# Minibinder mutations against an archaeal GINS protein

The target is a DNA replication complex GINS family protein from Archaea.

Target sequence: MEVSYDVLRRVLLEERKAGGLQQLDEGFYAAYREHLRKLQPAARDAAGIKAFDDMARALKELSWLRLNKITLKALRDSQKGVLDGEGLAAEEKGFYTEAVNIMQKLGECAECAPVGKKRRLRACADIPAFASQDGSGLGPFRKGEILDVPEDAGSLLLKRALAEEI

Starting binder: GRSSRFIAAELQAILDRLEGASEDDFEKILDEGEERFREIAEKNPESKPAAMKAIAILELIKLLARNGISKEFAVNLAKQVLEIISQ

Modelled complex:
Amino acid sequence: MEVSYDVLRRVLLEERKAGGLQQLDEGFYAAYREHLRKLQPAARDAAGIKAFDDMARALKELSWLRLNKITLKALRDSQKGVLDGEGLAAEEKGFYTEAVNIMQKLGECAECAPVGKKRRLRACADIPAFASQDGSGLGPFRKGEILDVPEDAGSLLLKRALAEEI
Amino acid sequence: GRSSRFIAAELQAILDRLEGASEDDFEKILDEGEERFREIAEKNPESKPAAMKAIAILELIKLLARNGISKEFAVNLAKQVLEIISQ
């Protein structure tokens, strides 16, 4: 991963343009924070101070923009009764989990279940609505419909010949 | 209902106070607001759902501020959440 002010500005611009949470490279925040830590001793003249401040401000702005999106995501996920870590940086997962917990009070949801890896399948027949092991509702699905289901639900459907892998 | 509108008005007044609050008063206003809504929830079962929602909005503001978000941004985002859940 390249670490530079130009790259950070581009990432920030893409985050501003997008309606949803954008995928960051693994270790994105750690890499930029380490870079800022190396720049700080050199920030003794006006140019060095400006370089440090510009990067620090851009990183803070990116973080705040993403936390806005994560807060709204936490609201939606809590209403669905799920914990969905897709798109979160490692440093953002604690905030997300706390936000979902707070949002549960708004919807009076007892507890949200972690979202496991999904399987993409095709329904071989009409499938009535059913509950997965985490208690969340799935379906109904029509014959030929493409499904994105949790691993346990997908294995059951495949075993019962109600769906097939794509 | 009428109790839900009362709590919504009280919450809005707290959010407005937070916008004008000093650094020292911000946390105090949040703590006092939560305590008030917890008392309402305990004494008035019909108000409990609305009071718990108000508490959650205040808890969200605390969470945002603890993560380095400016007070203005935190209050504005909490207002956005409140607007969404009120539809």
């Amino acid at each position: 991963m390249e670490v530079s002010y130009d790259v950070l500005r581009r990432v920030l611009l893409e985050e501003r343009k997008a309606g949803g949470l954008q995928q960051l490279d693994e270790g994105f925040y750690a890499a930029y924070r380490e870079h800022l830590r190396k720049l700080q001793p050199a920030a003794r003249d006006a140019a060095g101070i400006k370089a440090f401040d510009d990067m620090a401000r851009a990183l803070k702005e990116l973080s705040w923009l993403r936390l806005n999106k994560i807060t709204l995501k936490a609201l939606r996920d809590s209403q669905k009764g799920v914990l969905d870590g897709e798109g979160l940086a490692a440093e953002e997962k604690g905030f997300y989990t706390e936000a979902v917990n707070i949002m549960q009070k708004l919807g009076e949801c007892a507890e949200c279940a972690p979202v496991g890896k999904k399987r993409r399948l095709r329904a071989c027949a009409d499938i009535p609505a059913f509950a997965s092991q985490d208690g969340s509702g799935l379906g109904p699905f029509r014959k030929g419909e493409i499904l994105d289901v949790p691993e346990d639900a997908g294995s059951l459907l495949l075993k019962r010949a109600l769906a097939e892998e794509i | 209902g009428r109790s839900s509108r009362f709590i919504a008005a009280e919450l809005q007044a707290i959010l407005d106070r937070l916008e004008g609050a000093s650094e020292d008063d911000f946390e105090k206003i949040l703590d006092e607001g939560e305590e008030r809504f917890r008392e309402i929830a305990e004494k008035n079962p019909e108000s409990k759902p609305a009071a718990m929602k108000a508490i959650a909005i205040l808890e969200l503001i605390k969470l945002l501020a603890r993560n380095g978000i400016s007070k203005e941004f935190a209050v504005n985002l909490a207002k956005q959440v409140l607007e969404i859940i009120s539809q």

All structures and binding outcomes here come from computation, not measurement.

## Valine in place of Leu77

The starting binder is the first template, the best design so far. What does shortening this helix 4 side chain do?

Prediction: Binding is essentially unchanged. Valine rests against target Asn68 and Thr71 as leucine does, though binder Gln80 loses touch with target Leu72. Leucine's extra length seems dispensable, and the template stays.

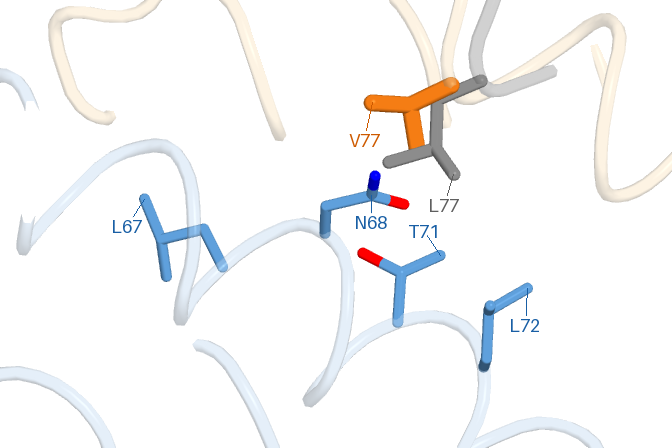
Valine in place of Leu77 near target Asn68 and Thr71, with the old side chain gray, the new one orange and the target blue. Here and below, any dashes link polar atoms that lie close in one sampled model; the text follows the consensus of the predictions, so the two can differ.

## Phenylalanine in place of Lys53 and Ile84

How does the template respond to aromatic rings in helices 3 and 4?

Prediction: The pair is predicted to diminish binding sharply. In the template, Lys53 lies against target Leu106 and Ile84 against target Leu75. The mutant has no reliably modelled position on the target, so crowding by either ring is only a guess. Both mutations are dropped.

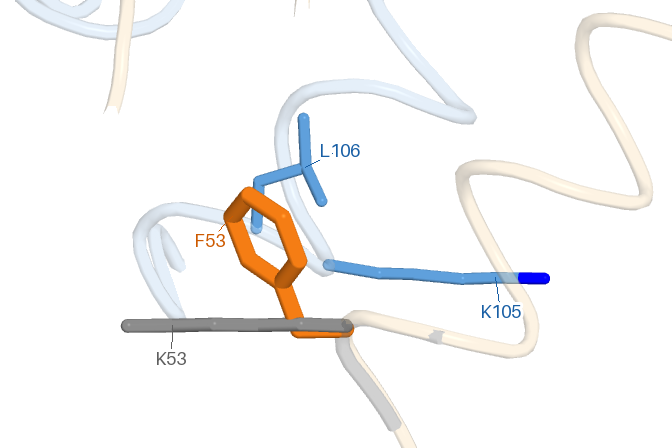
Phenylalanine in place of Lys53, laid onto the template's pose, near target Lys105 and Leu106.

## Tyrosine in place of Asn67, methionine in place of Ile69

What follows from changing the end of helix 3 and the adjoining loop?

Prediction: The modelled interaction gets stronger, and this design becomes the template. Tyrosine keeps asparagine's contact with target Phe95 and adds hydrogen bonds to that residue's backbone and to target Glu98. Methionine covers target Trp64 and Leu67 as isoleucine does, while binder Phe73 leaves target Asn68. A ring bearing a hydroxyl plausibly suits a spot that is both aromatic and acidic, but neither mutation is tested alone.

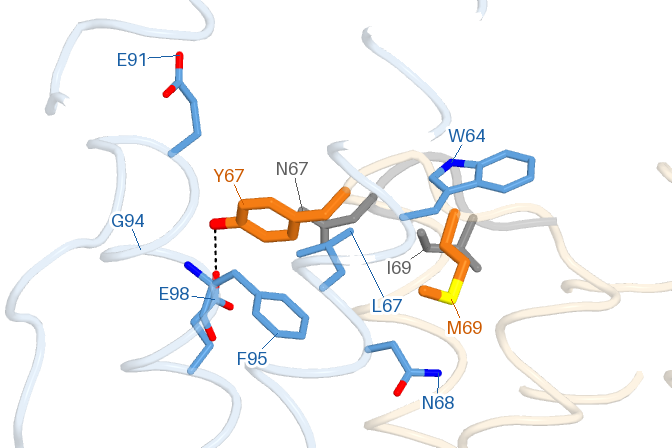
Tyrosine in place of Asn67 and methionine in place of Ile69, with target Trp64, Leu67, Phe95 and Glu98.

## Leucine in place of Gly68, valine in place of Ile85

How does a bulkier loop fare alongside a smaller residue late in helix 4?

Prediction: The combination is computed to be unfavorable and is discarded. Leucine touches target Trp64 and Leu67, but glycine's backbone hydrogen bond to Trp64 disappears. Valine retains target Leu75 without reaching Leu106. Binder Leu60, Tyr67 and Met69 also lose interactions. The loop may need glycine's backbone freedom, though the shorter valine could matter too.

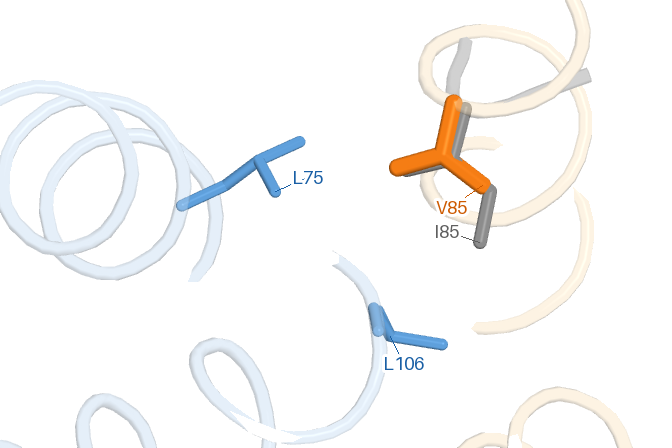
Valine in place of Ile85, near target Leu75 and Leu106.

## Threonine in place of Ser86

Does an extra methyl group near the binder's C-terminus matter?

Prediction: The complex is predicted to be about as stable as before. Neither side chain makes lasting contact with the target, which probably explains the indifference. The template keeps serine.

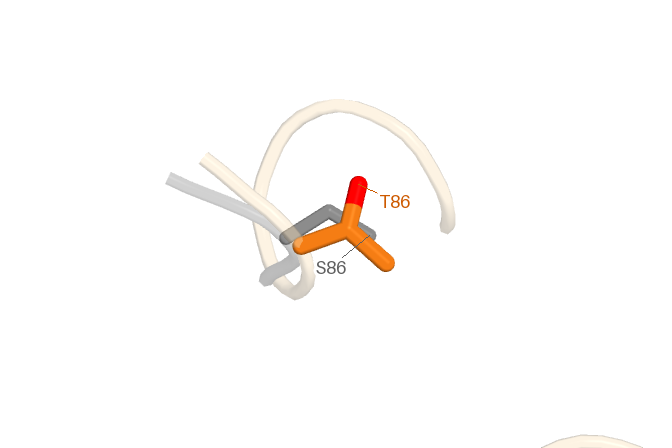
Threonine in place of Ser86, with no target residue close enough to draw.

## Isoleucine in place of Leu64, leucine in place of Met69

Are these conservative swaps in helix 3 and the loop interchangeable with the originals?

Prediction: The modelled interaction gets weaker, so neither is kept. Position 64 still meets target Phe95, and position 69 still meets target Trp64 and Leu67. However, binder Gly68 loses its hydrogen bond to Trp64 and binder Leu60 leaves target Thr71, although binder Phe73 regains target Asn68. Altered branching may shift the neighboring residues.

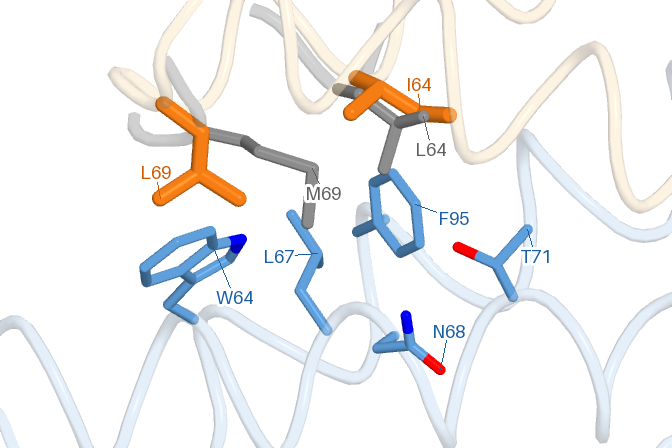
Leucine in place of Met69 and isoleucine in place of Leu64, with target Trp64, Leu67 and Phe95.

## Methionine in place of Lys53, tyrosine in place of Leu64

What happens when helix 3 loses a charge and gains a ring?

Prediction: These mutations are predicted to destabilize the complex severely and are dropped. Methionine preserves lysine's contact with target Leu106. Tyrosine keeps leucine's contact with target Phe95 and also reaches target Thr71, forming a hydrogen bond. Yet binder Leu77 loses Thr71 and binder Ile84 loses target Leu75, suggesting that the ring may push helix 4 aside.

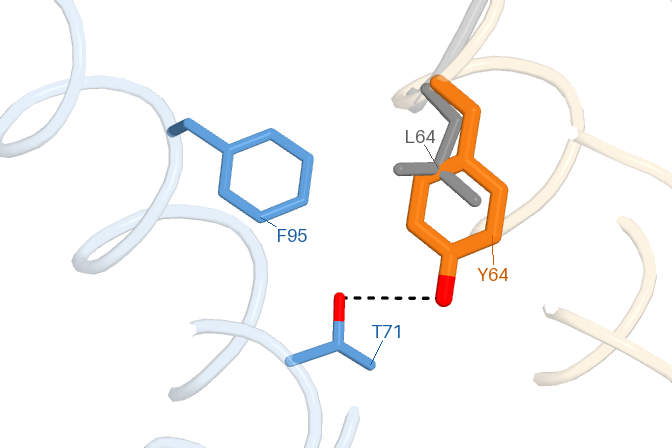
Tyrosine in place of Leu64 near target Thr71 and Phe95, with the old binder laid onto the new pose.

## Phenylalanine in place of Pro49

What does a ring early in helix 3 do?

Prediction: It is computed to be neutral, leaving the template as it is. Proline only grazes target Glu108, Cys109 and Cys112, whereas phenylalanine settles against target Leu106 and Cys109. Binder Ile85 loses Leu106, so one hydrophobic contact may simply replace another.

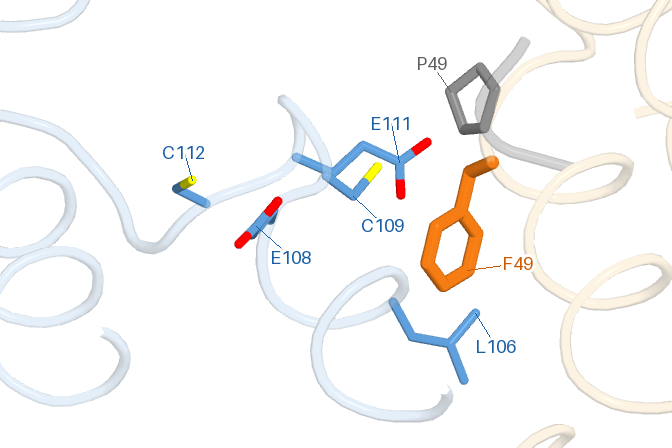
Phenylalanine in place of Pro49, near target Leu106, Cys109 and Cys112.

## Tyrosine in place of Lys53

How does this helix 3 position handle an aromatic residue on its own?

Prediction: Modelled binding holds steady, and lysine stays. Tyrosine extends lysine's contact with target Leu106 to Cys112, Ala113 and Pro114. Binder Ala8 and Pro49 also reach that stretch, and binder Leu60 takes over from Glu59 against target Ile102. The wider footprint brings no evident benefit, so this edge of the site may contribute little.

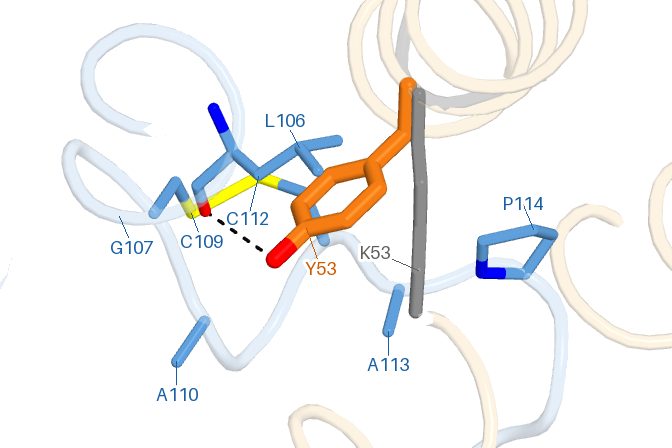
Tyrosine in place of Lys53 near target Leu106, Cys112, Ala113 and Pro114, with the old binder laid onto the new pose.

## Methionine in place of Lys53, proline in place of Leu63

What is the effect of these two replacements within helix 3?

Prediction: Together they are predicted to diminish binding drastically, and both are discarded. No dependable pose emerges. The template's Leu63 nestles among target Phe95, Glu98, Ala99 and Ile102, while Lys53 touches Leu106. Proline is the likelier cause, since it removes a well-seated side chain and lacks the backbone NH a helix needs.

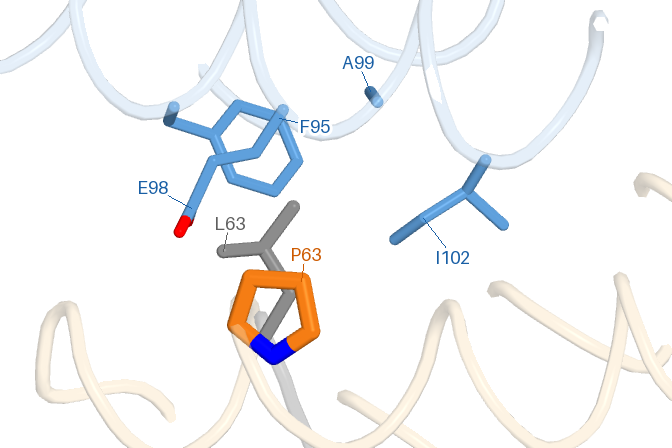
Proline in place of Leu63, with target Phe95, Glu98, Ala99 and Ile102.

## Threonine in place of Lys53, tyrosine in place of Arg66

Does removing two positive charges from helix 3 change the result?

Prediction: The modelled interaction is about equally strong, and the template stands. Threonine still touches target Leu106, and binder Pro49 gains target Cys112. Tyrosine makes no persistent contact, giving up arginine's salt bridge to target Glu98. That bridge appears expendable, unless the other changes compensate.

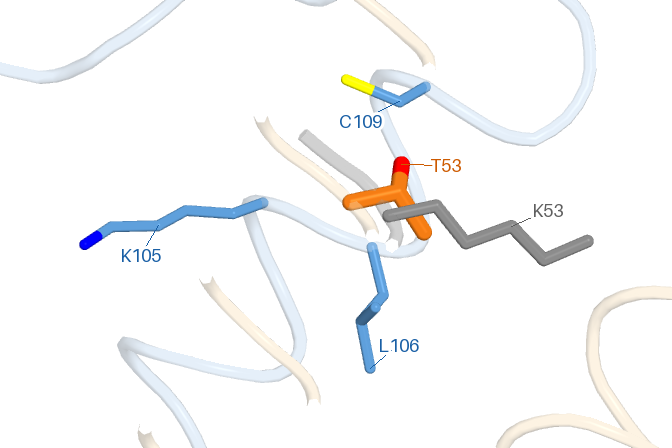
Threonine in place of Lys53, near target Lys105, Leu106 and Cys109.

## Valine in place of Ile57, phenylalanine in place of Met69

How does a smaller helix 3 residue combine with an aromatic loop residue?

Prediction: The pair is computed to be strongly unfavorable and is not retained. Valine only brushes target Leu106, where isoleucine makes firm contact. Phenylalanine keeps target Leu67 but loses Trp64, as does binder Ser70. A rigid ring may fit here less easily than flexible methionine, though the two losses cannot be separated.

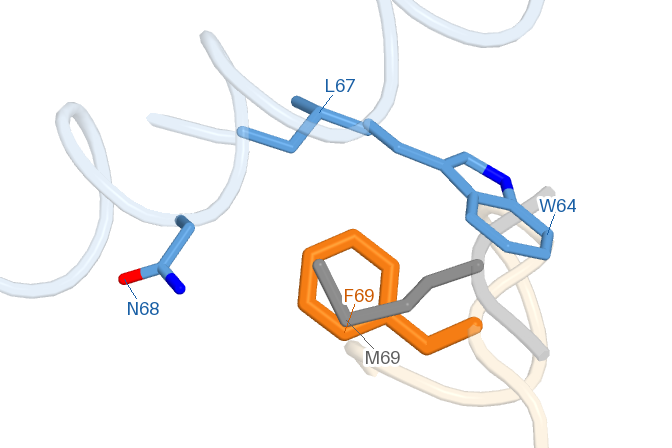
Phenylalanine in place of Met69, with target Trp64, Leu67 and Asn68.

## Threonine in place of Leu77

What does a small polar side chain do at this helix 4 position?

Prediction: Threonine is predicted to boost binding, and this design becomes the template. It preserves leucine's contacts with target Asn68 and Thr71 and adds a hydrogen bond to Asn68. Binder Gln80 now bonds to Asn68 too, while binder Met69 and Phe73 close against it. Similarly shaped valine is neutral in the starting binder, which points to the hydroxyl as the useful feature beside this polar amide.

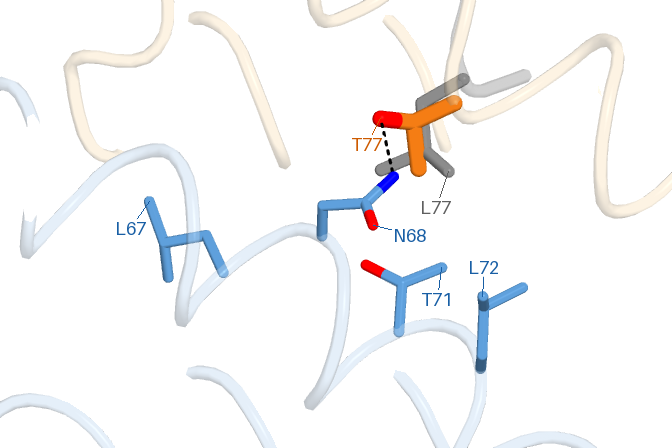
Threonine in place of Leu77, near target Asn68 and Thr71.

## Tyrosine in place of Leu63

How does a hydroxyl-bearing ring fare at this point in helix 3?

Prediction: The modelled interaction gets much weaker, so leucine stays. Tyrosine touches target Phe95, Glu98 and Ile102 but loses leucine's contact with Ala99. Glu98 also loses its salt bridge with binder Arg66 and its hydrogen bond with binder Tyr67. The larger, more polar side chain probably sits poorly and disturbs its neighbors.

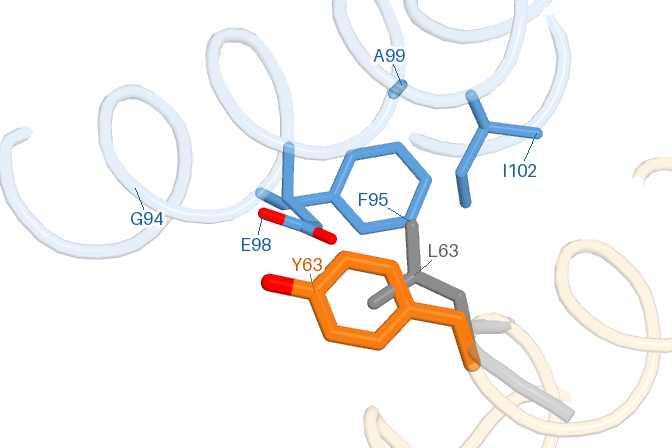
Tyrosine in place of Leu63, with target Phe95, Glu98, Ala99 and Ile102.

## Serine in place of Leu60, tyrosine in place of Met69

What comes of introducing hydroxyls into helix 3 and the loop?

Prediction: The mutations are predicted to destabilize the complex greatly and are dropped. The binder cannot be placed with confidence. In the template, Leu60 covers target Thr71 and Met103, and Met69 lies against target Trp64, Leu67 and Asn68. Serine could leave a hydrophobic gap, and tyrosine could crowd the loop.

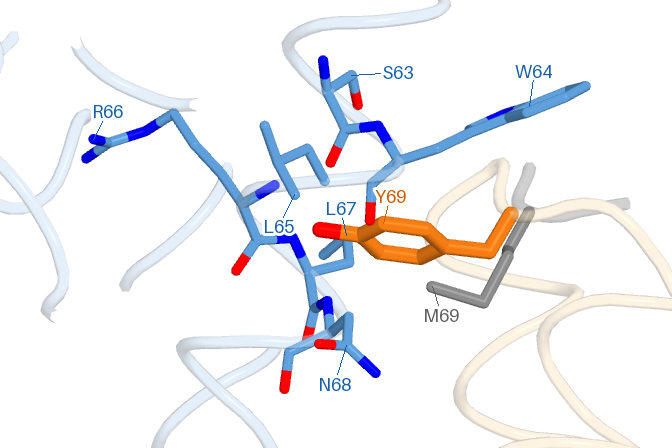
Tyrosine in place of Met69, laid onto the template's pose, near target Trp64, Leu67 and Asn68.

## Phenylalanine in place of Leu60, alanine in place of Leu63

Can bulk be moved from one turn of helix 3 to another?

Prediction: The exchange is computed to be highly unfavorable, and the template keeps both leucines. Phenylalanine adds target Ala99 and Ile102 to leucine's partners, Thr71 and Met103. Alanine hardly reaches target Phe95, Glu98 or Ile102, and binder Tyr67 loses its bond to Glu98. The ring apparently cannot make up for the missing leucine, and may itself fit badly.

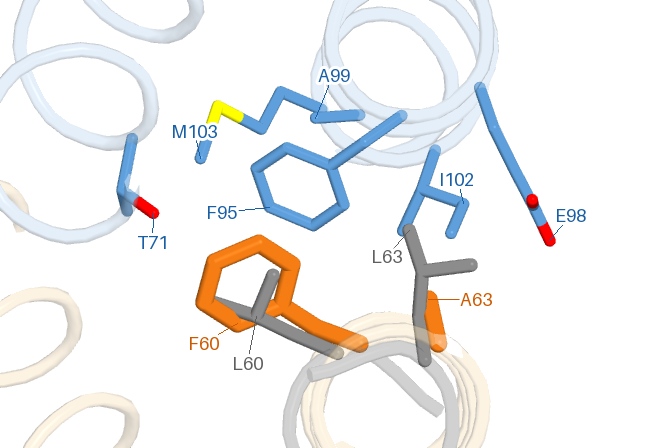
Phenylalanine in place of Leu60 and alanine in place of Leu63, with target Thr71, Phe95, Ile102 and Met103.

## Leucine in place of Ala56, isoleucine in place of Leu64

What do these aliphatic replacements in helix 3 do?

Prediction: They are predicted to diminish binding, and neither carries forward. Leucine extends alanine's contact with target Leu106 to Ile102 and Lys105, while isoleucine still meets target Phe95. The contacts do not explain the decline. Isoleucine at 64 appears in another weakened design, making it a suspect, but it is never tested alone.

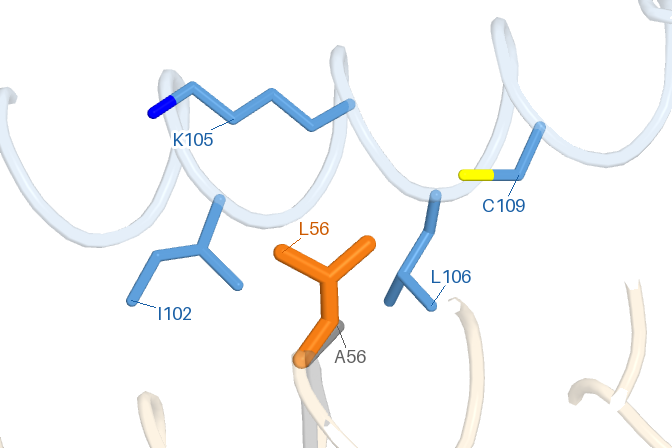
Leucine in place of Ala56 near target Ile102, Lys105 and Leu106, with the old binder laid onto the new pose.

## Phenylalanine in place of Leu63

How does a ring without a hydroxyl behave here?

Prediction: The modelled interaction gets weaker, though less so than with tyrosine, and leucine remains. Phenylalanine retains target Phe95, Glu98, Ala99 and Ile102. Binder Ile57, Leu60 and Gln80 gain contacts, but binder Thr77 sits less closely against target Asn68. Leucine's compact shape may simply fit better than either ring.

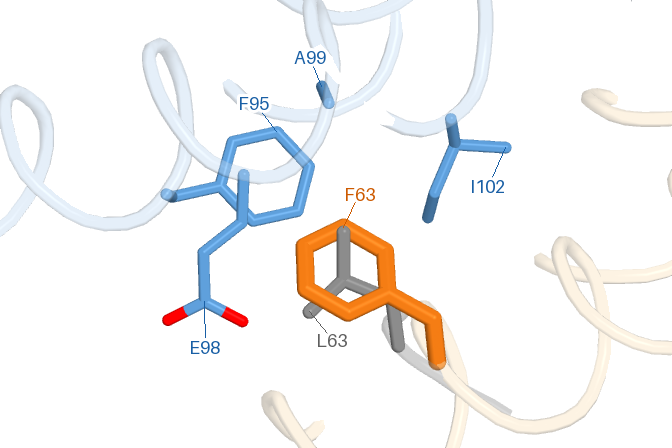
Phenylalanine in place of Leu63, with target Phe95, Glu98, Ala99 and Ile102.

## What this target wants from a binder

The best design has tyrosine in place of Asn67, methionine in place of Ile69 and threonine in place of Leu77. Its interface is confidently modelled, and it is predicted to bind more strongly than the starting binder.

Final binder: GRSSRFIAAELQAILDRLEGASEDDFEKILDEGEERFREIAEKNPESKPAAMKAIAILELIKLLARYGMSKEFAVNTAKQVLEIISQ

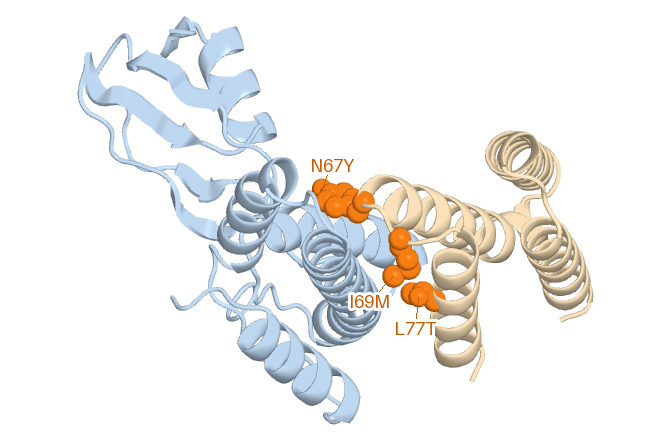
The final complex, with the target pale blue, the binder pale orange and side chains that differ from the start as orange spheres.

The predictions favor a leucine core on helix 3: binder Leu60 against target Thr71 and Met103, Leu63 among target Phe95, Glu98, Ala99 and Ile102, and Leu64 against Phe95. Position 63 gives the clearest evidence, since either ring alone weakens predicted binding. On helix 4, aliphatic Val81, Ile84 and Ile85 cover target Met103, Leu75 and Leu106.

Beside this core, the predictions favor hydroxyls with partners: binder Thr77 joining Gln80 at target Asn68, and Tyr67 at target Phe95 and Glu98. Tyr67 arrives together with Met69, which helps Gly68 and Ser70 hold the loop against target Trp64.

Binder positions 49, 53, 66 and 86 accept some changes without predicted gain. The predictions argue against proline or alanine at 63, rings at 69, and replacing Leu60, Leu64 or Gly68, although these warnings rest on paired mutations. Touching more of the target does not by itself strengthen the modelled interaction.